# Changes to a minibinder for a putative pterin-4-alpha-carbinolamine dehydratase

The target is a putative pterin-4-alpha-carbinolamine dehydratase from Comamonadaceae.

Target sequence: MHKLEGAALQTQLDRLPRWHFNPERHAVERRLVFSDFNAAFGFMSRVALAAEQRNHHPEWANVYNRVEIAFTTHEAGGLSLRDIEFALWVDGVASHMGA

Starting binder sequence: SKMTEKDLEYLEIVMTELYIFLMPGFPRYSKEIDDAYDRMYDELMESAKNATKEEAAEAVLEIARELFEMRAEKDPDATEEDLQELLDYIESLL

Here is the predicted structure of the unmutated complex.
Amino acid sequence: MHKLEGAALQTQLDRLPRWHFNPERHAVERRLVFSDFNAAFGFMSRVALAAEQRNHHPEWANVYNRVEIAFTTHEAGGLSLRDIEFALWVDGVASHMGA
Amino acid sequence: SKMTEKDLEYLEIVMTELYIFLMPGFPRYSKEIDDAYDRMYDELMESAKNATKEEAAEAVLEIARELFEMRAEKDPDATEEDLQELLDYIESLL
């Protein structure tokens, strides 16, 4: 799996306007706020199942109705296309759930 | 005429677009397809250093077709129209 750099990185980041690129982690990060804990947990549960299907897992934390989620690919030494694909999927789920 | 450094950078972008276009319509992760993509990417970027733009464009389209065929073996809903849509998109970038 290849680390995204240069123009390829920027092109793919343009697909993720709701995510912040963290150059120190070489990761994309998003903070989500839900109506309550039940909604946040439901979101995380859906992402967890998708993560197992993809054999690719987020780095994340949850406090009550807030979820901080990040994607990077340690095997690639940073952000890869698998992170971009999964982040795009997460955006669809988050949008569907009103976040 | 050989591809310039800028041409090679753009070729990399086209390959990333190929991956993203191919994967969103695919419901399940396939390590086999990911590994094939990585292998074909590496081979393309190396061979393209001494290729014309036309040769590289042809190679990208062949890669797209091969990866789609691998996907189609695992997806009974994949159609010839889906393949043509992919090829048309990739051609639009070249």

All structures and outcomes here come from computation, and none has been measured experimentally.

## Y19→I/Y29→F

Y19→I/Y29→F — predicted call: far worse than the starting binder, which remains the template (the best design so far). In the template, the binder's Y19, on helix 1, rests against the target's L81, and its loop residue Y29 lies against the target's R54 and R82. The new design has no reliable pose. It loses a ring at 19 and a hydroxyl at 29, and either could matter.

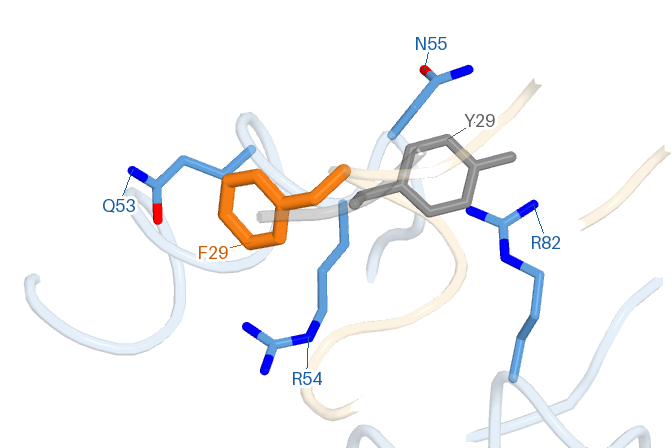
Y29→F overlaid on the template's pose, with the old side chain gray, the new one orange and target Q53, R54, N55 and R82 blue. These views use one predicted model apiece and draw its polar contacts as dashes; some don't hold up in repeat predictions, and the text doesn't count them.

## E17→R/D38→F

Given E17→R/D38→F, predicted binding to the target drops sharply. Binder E17 hydrogen-bonds to target Q12 and forms a salt bridge with target R15, while binder D38, on helix 2, hydrogen-bonds to the target's M1 backbone and H2. Arginine would face a like charge, and a phenyl ring cannot make those bonds, which may explain why the binder's placement becomes uncertain.

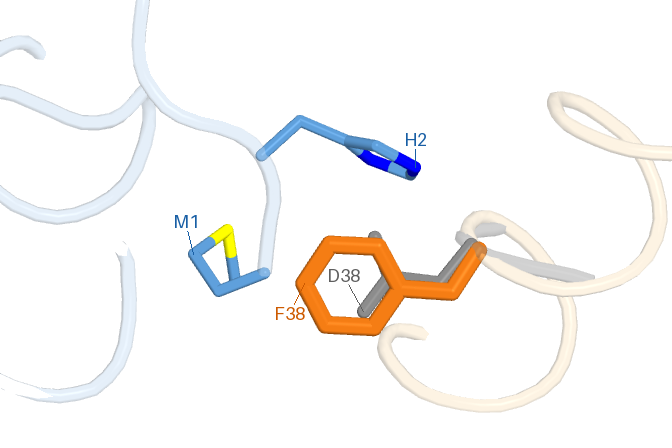
D38→F overlaid on the template's pose, beside target M1 and H2.

## M23→R/Y29→I

With M23→R/Y29→I present, the binder's hold is expected to loosen greatly. Binder M23 only grazes target E85. Arginine could in principle pair with that acid, but no dependable complex emerges. Isoleucine at 29 lacks the flat face that tyrosine offers the target's R54 and R82, one possible cause.

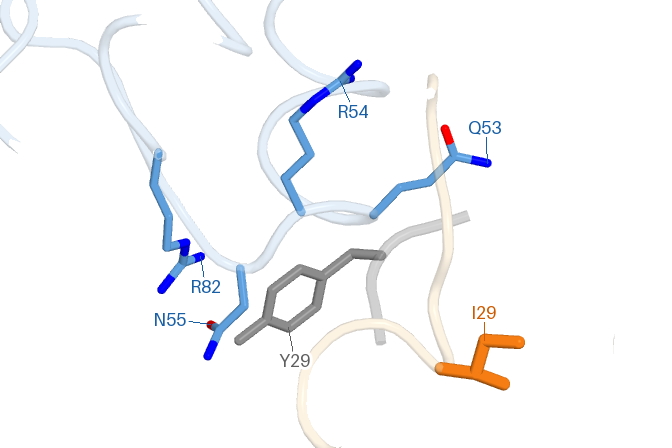
Y29→I on the template's pose, near target R54 and R82.

## D38→I/Y41→N

I'd call D38→I/Y41→N a heavy loser for predicted binding. Both original binder residues meet the target's H2, D38 with a hydrogen bond and Y41 through packing. Isoleucine cannot supply that bond and asparagine offers less surface, so the grip on the target's N-terminus may suffer, though the pose is too uncertain to tell.

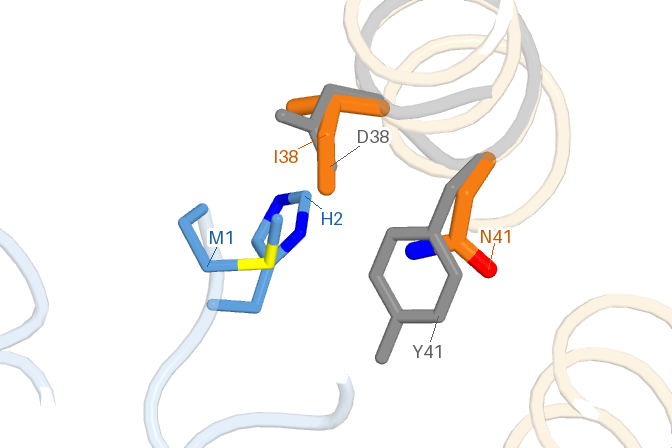
D38→I/Y41→N on the template's pose, with target M1 and H2.

## Y19→I/D38→E

Y19→I/D38→E — computed call: much worse. Glutamate keeps the charge of binder D38, but its extra carbon could misalign the bonds to target M1 and H2. Isoleucine also reshapes the surface facing target L81. There is no trustworthy pose, and the two effects cannot be separated.

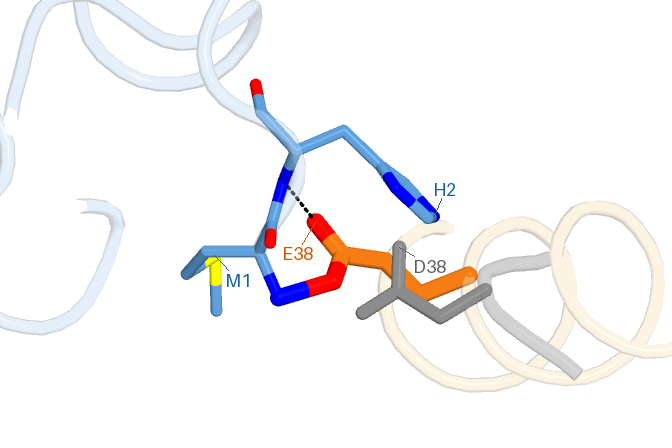
D38→E beside target M1 and H2.

## Y37→I/D38→H

Modelled binding, given Y37→I/D38→H, falls steeply. These neighbours on binder helix 2 have different jobs: Y37 covers target L81, and D38 bonds to the target's first two residues. Removing both the tyrosine ring and the carboxylate plausibly unseats this helix, and the design finds no clear placement.

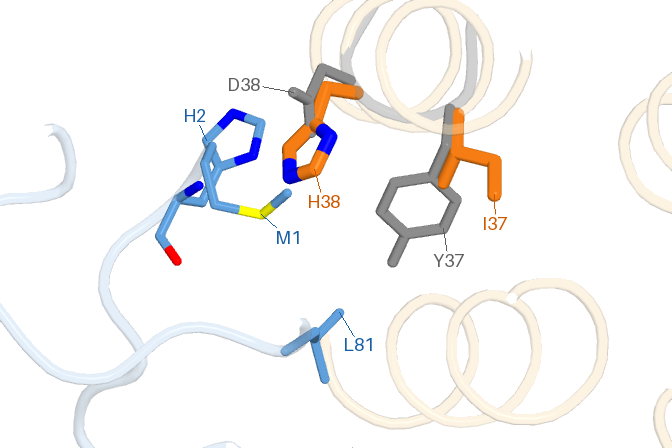
Y37→I/D38→H on the template's pose, with target M1, H2 and L81.

## Y10→K/T16→V/P24→S/R28→P

Once Y10→K/T16→V/P24→S/R28→P is present, the predicted hold loosens severely. Of these binder residues, only T16 steadily contacts the target, hydrogen-bonding to its Q12 and touching its L81. Valine has threonine's shape without the hydroxyl, making it a suspect, but proline at 28 could also distort the binder's loop. The pose is too doubtful to decide.

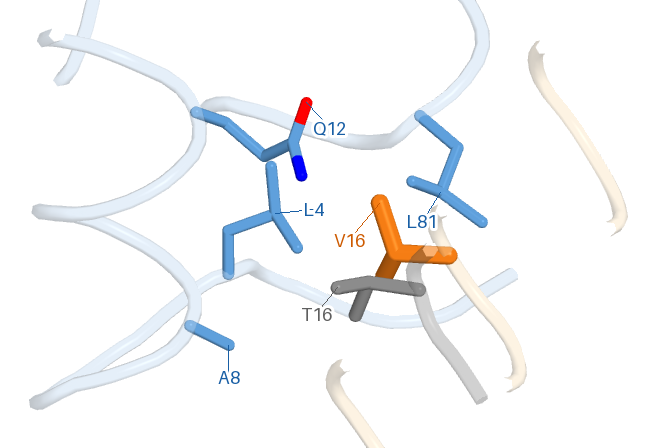
T16→V among target L4, A8, Q12 and L81.

## Y19→M/I20→Y

I'd rate Y19→M/I20→Y a major loss for modelled binding. Binder I20 nestles against target R15, L81 and I84, and binder Y19 shares the L81 contact. Tyrosine may be too bulky for this largely aliphatic patch, although no convincing pose shows it and methionine may contribute.

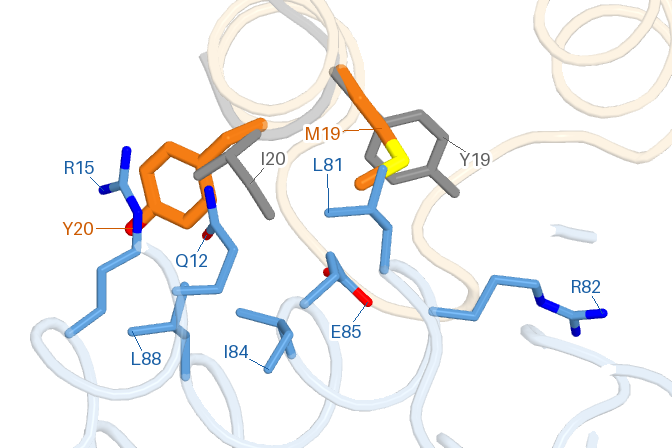
Y19→M/I20→Y on the template's pose, near target R15, L81 and I84.

## E12→L/D42→S

E12→L/D42→S — predicted call: far worse. Binder E12 leans on target A8, and binder D42 hydrogen-bonds to target H2. Leucine would seem compatible with an alanine neighbour, whereas serine may fall short of the histidine. The design has no settled pose, and these modest contacts do not readily explain so large a loss.

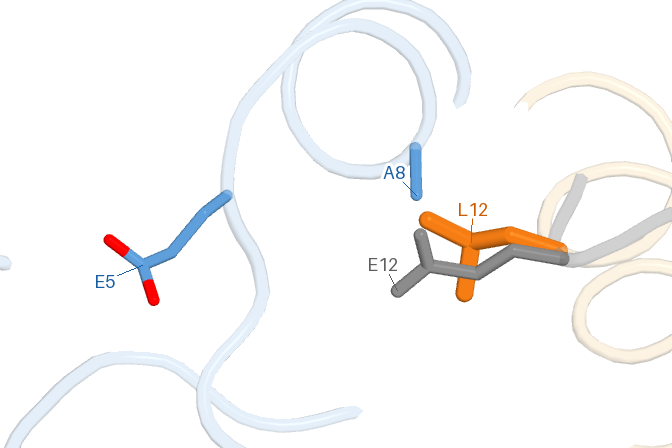
E12→L on the template's pose, beside target E5 and A8.

## I13→Q/Y41→N

Given I13→Q/Y41→N, computed binding drops a long way. Binder I13 covers target A7 and A8, whose methyl groups suit a hydrophobic partner, and binder Y41 lies against target H2. Polar amides probably serve these packing roles poorly, and the binder can no longer be placed with confidence.

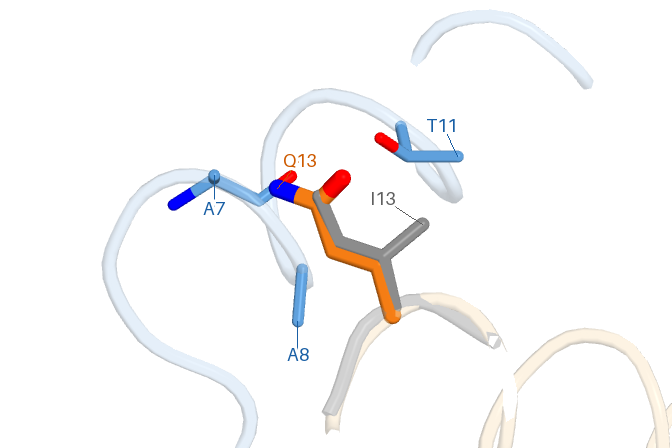
I13→Q on the template's pose, facing target A7, A8 and T11.

## P24→Q/R28→I

Provided P24→Q/R28→I is present, the binder's hold is predicted to tighten. Neither original residue makes a steady target contact. Now binder Q24 brushes target E85 and L88, binder I28 brushes target Q53, and binder Y37 and D38 gain packing against target M1.

Removing proline may relax helix 1, and removing arginine may ease repulsion near the target's R54 and R82, but neither change is tested alone. This design becomes the template.

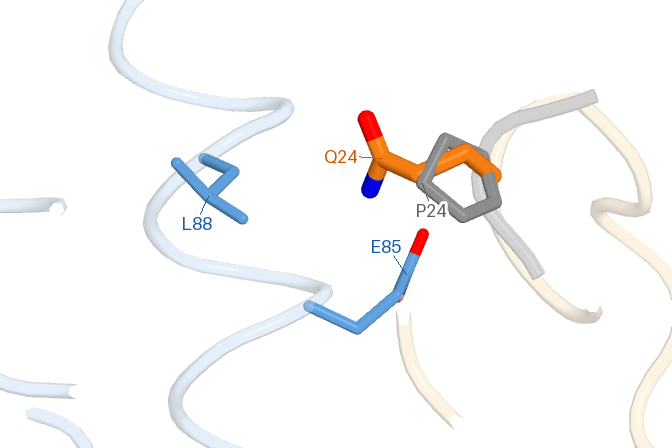
P24→Q beside target E85 and L88.

## T16→S/Q24→S

I'd call T16→S/Q24→S about neutral for predicted binding. Binder S16 still touches target L81 but lacks threonine's hydrogen bond to target Q12. Binder S24 just reaches target E85, and binder I13 loses contact with target A7. The contacts do not explain why these losses cost so little. The template keeps T16 and Q24.

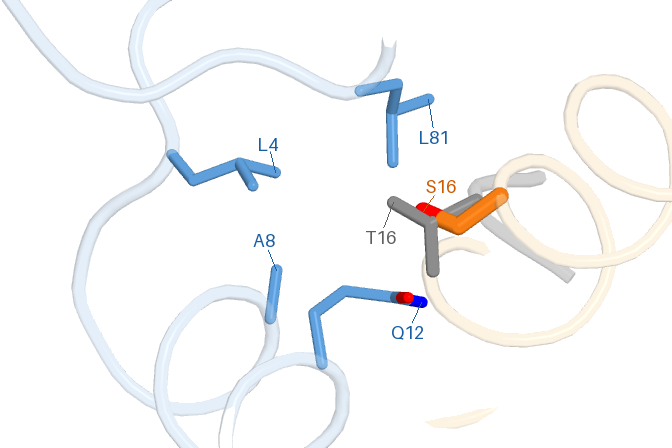
T16→S among target L4, A8, Q12 and L81.

## I13→V/E17→W/I20→V/Y29→F

I13→V/E17→W/I20→V/Y29→F — modelled call: much worse. The valines trim the binder's packing surface, at 13 against target A7 and at 20 against target R15, L81, I84 and E85. Tryptophan cannot keep the salt bridge to target R15, and binder position 29 loses its hydroxyl. No credible pose remains, and no single change can be blamed.

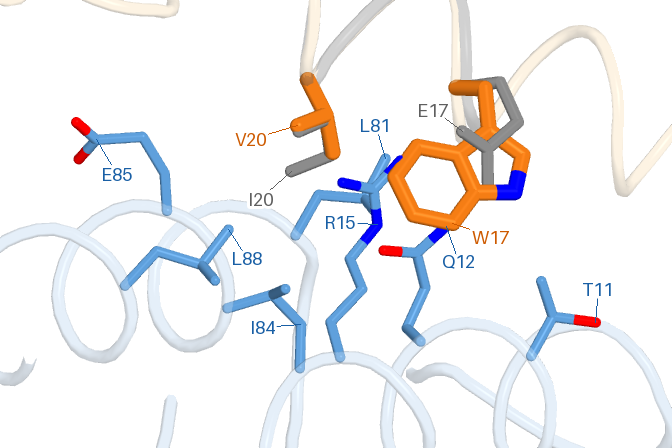
E17→W/I20→V on the template's pose, near target Q12, R15, L81 and I84.

## T16→S/Y41→H

Predicted binding to the target, given T16→S/Y41→H, rises. Here binder S16 keeps the hydrogen bond to target Q12 and packs against both it and target L81, suggesting that a small hydroxyl side chain is enough. Binder H41 only skims target H2, and binder E12 loses contact with target A8, so the contacts leave the gain largely unexplained. Both changes enter the template.

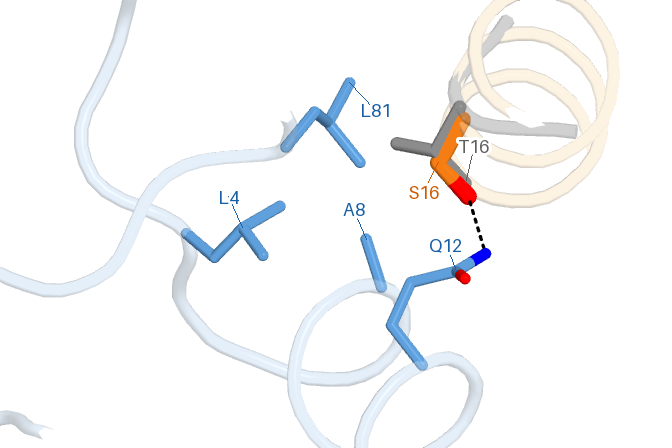
T16→S with target L4, A8, Q12 and L81.

## S1→M/Y19→G/K31→E/A51→G

With S1→M/Y19→G/K31→E/A51→G in place, the hold is expected to tighten. Binder positions 1, 31 and 51 have no lasting target contact before or after. Binder Y19 lies against target M1 and L81, whereas G19 hardly reaches the latter. Binder M23 now settles against target M1, L81 and R82, while binder S16 leaves target L81.

Removing the ring may make room for the methionine one helical turn away, though the other changes could contribute. All four join the template.

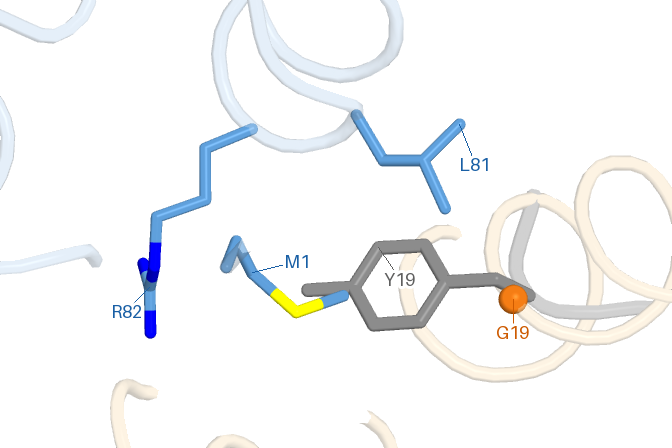
Y19→G near target M1, L81 and R82.

## S16→A/P27→G

I'd call S16→A/P27→G a big loser for computed binding. Binder A16 still touches target Q12 but has no hydroxyl to bond with it. Binder G27 gives up most of proline's contact with target R54 and probably makes the loop floppier. Binder I13 and I28 also part from target T11 and Q53, respectively. The template is unchanged.

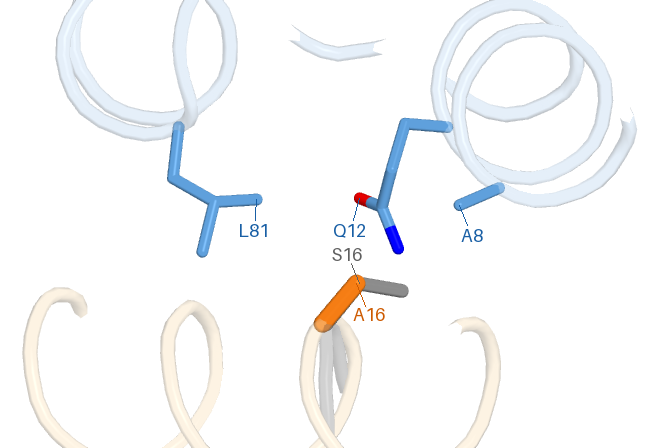
S16→A beside target A8, Q12 and L81.

## E17→T/Y29→W

E17→T/Y29→W — predicted call: far worse. Binder T17 retains a hydrogen bond to target Q12 but, being neutral, loses the salt bridge to target R15. In the template, Y29 makes a backbone-to-backbone hydrogen bond with target Q53 and lies against target R54, N55 and R82. W29 holds none of these contacts, perhaps because its larger ring does not fit.

Binder I20 trades target E85 for Q12, and binder M23 and I28 lose target M1 and Q53, respectively. Neither change is kept.

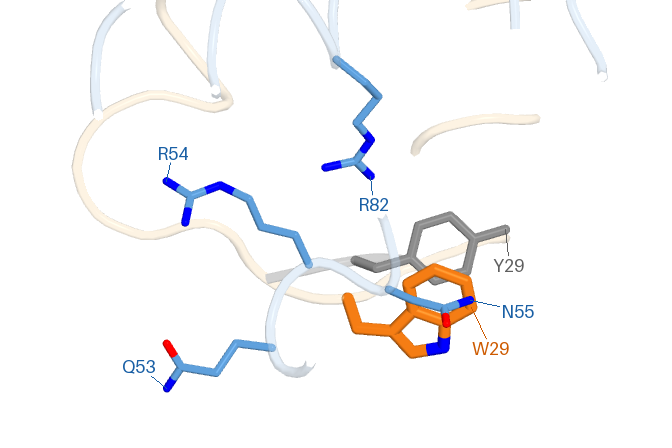
Y29→W with target Q53, R54, N55 and R82.

## E9→N/I20→N/Y37→A/Y89→R

Given E9→N/I20→N/Y37→A/Y89→R, modelled binding plunges. Binder E9 and Y89 merely graze target A7 and R15, respectively. The likelier causes are a polar asparagine where I20 covers target L81, I84 and E85, and a small alanine where Y37 covers target M1 and L81. No reliable pose confirms this, and the template stands.

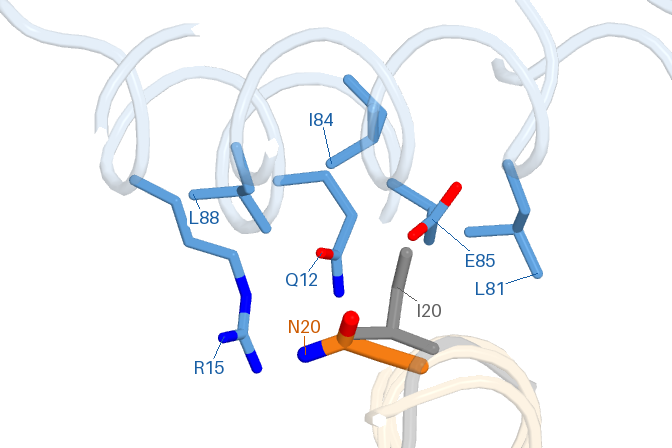
I20→N on the template's pose, near target L81, I84 and E85.

## P27→I/I28→M

Provided P27→I/I28→M is present, the predicted hold loosens. Binder I27 preserves the packing against target R54, but M28 loses isoleucine's contact with target Q53. That loss, or the removal of proline's constraint on the loop, may account for the decline. Neither change is carried forward.

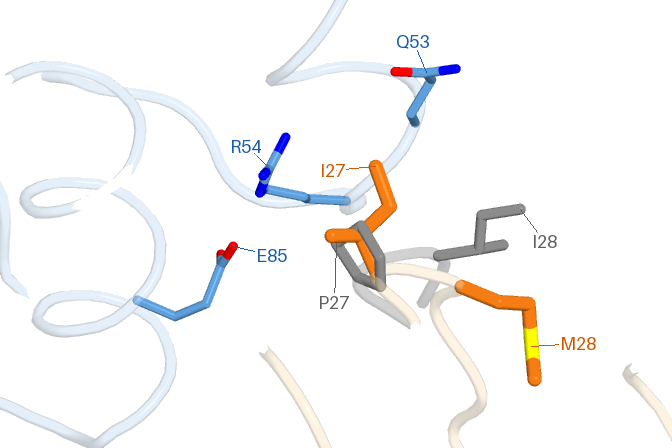
P27→I/I28→M beside target Q53, R54 and E85.

## S1→M/T16→S/Y19→G/P24→Q/R28→I/K31→E/Y41→H/A51→G

The best design overall combines these changes. It is predicted to bind far better than the starting binder, and its interface is modelled with confidence.

Final binder sequence: MKMTEKDLEYLEIVMSELGIFLMQGFPIYSEEIDDAYDRMHDELMESAKNGTKEEAAEAVLEIARELFEMRAEKDPDATEEDLQELLDYIESLL

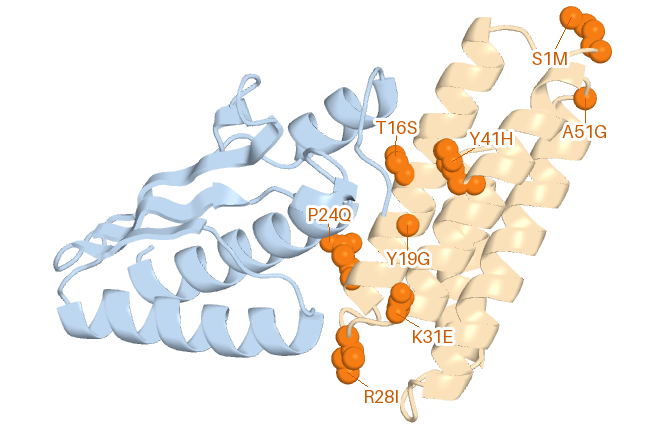
The whole final complex, with the target pale blue, the binder pale orange and side chains that differ from the start as orange spheres.

## What the predictions favor for this target

Every design combines several changes, so preferences at single positions are inferences.

On binder helix 1, the predictions favor aliphatic packing: I13 against target A7 and T11, I20 against target L81, I84 and E85, and M23 against target M1, L81, R82 and E85. A small residue at 19 may give M23 room. They also favor a small hydroxyl side chain at 16 for target Q12, and an acid at 17 for target Q12 and R15.

In the binder's loop, they favor proline at 27 against target R54, isoleucine at 28 against target Q53, and tyrosine at 29, with its backbone bonded to target Q53 and packing against target R54, N55 and R82. On helix 2, D34 pairs with target R82, although no design changes it. Aromatic Y37 covers target M1 and L81, and the short acid D38 bonds to the target's N-terminus.

The predictions disfavor designs that put polar residues at binder positions 13 or 20, add bulk at 20, remove the hydroxyl at 16, the negative charge at 17 or the ring at 37, or replace P27. Every design that replaces Y29 or D38 fares far worse, even when the substitute is chemically similar.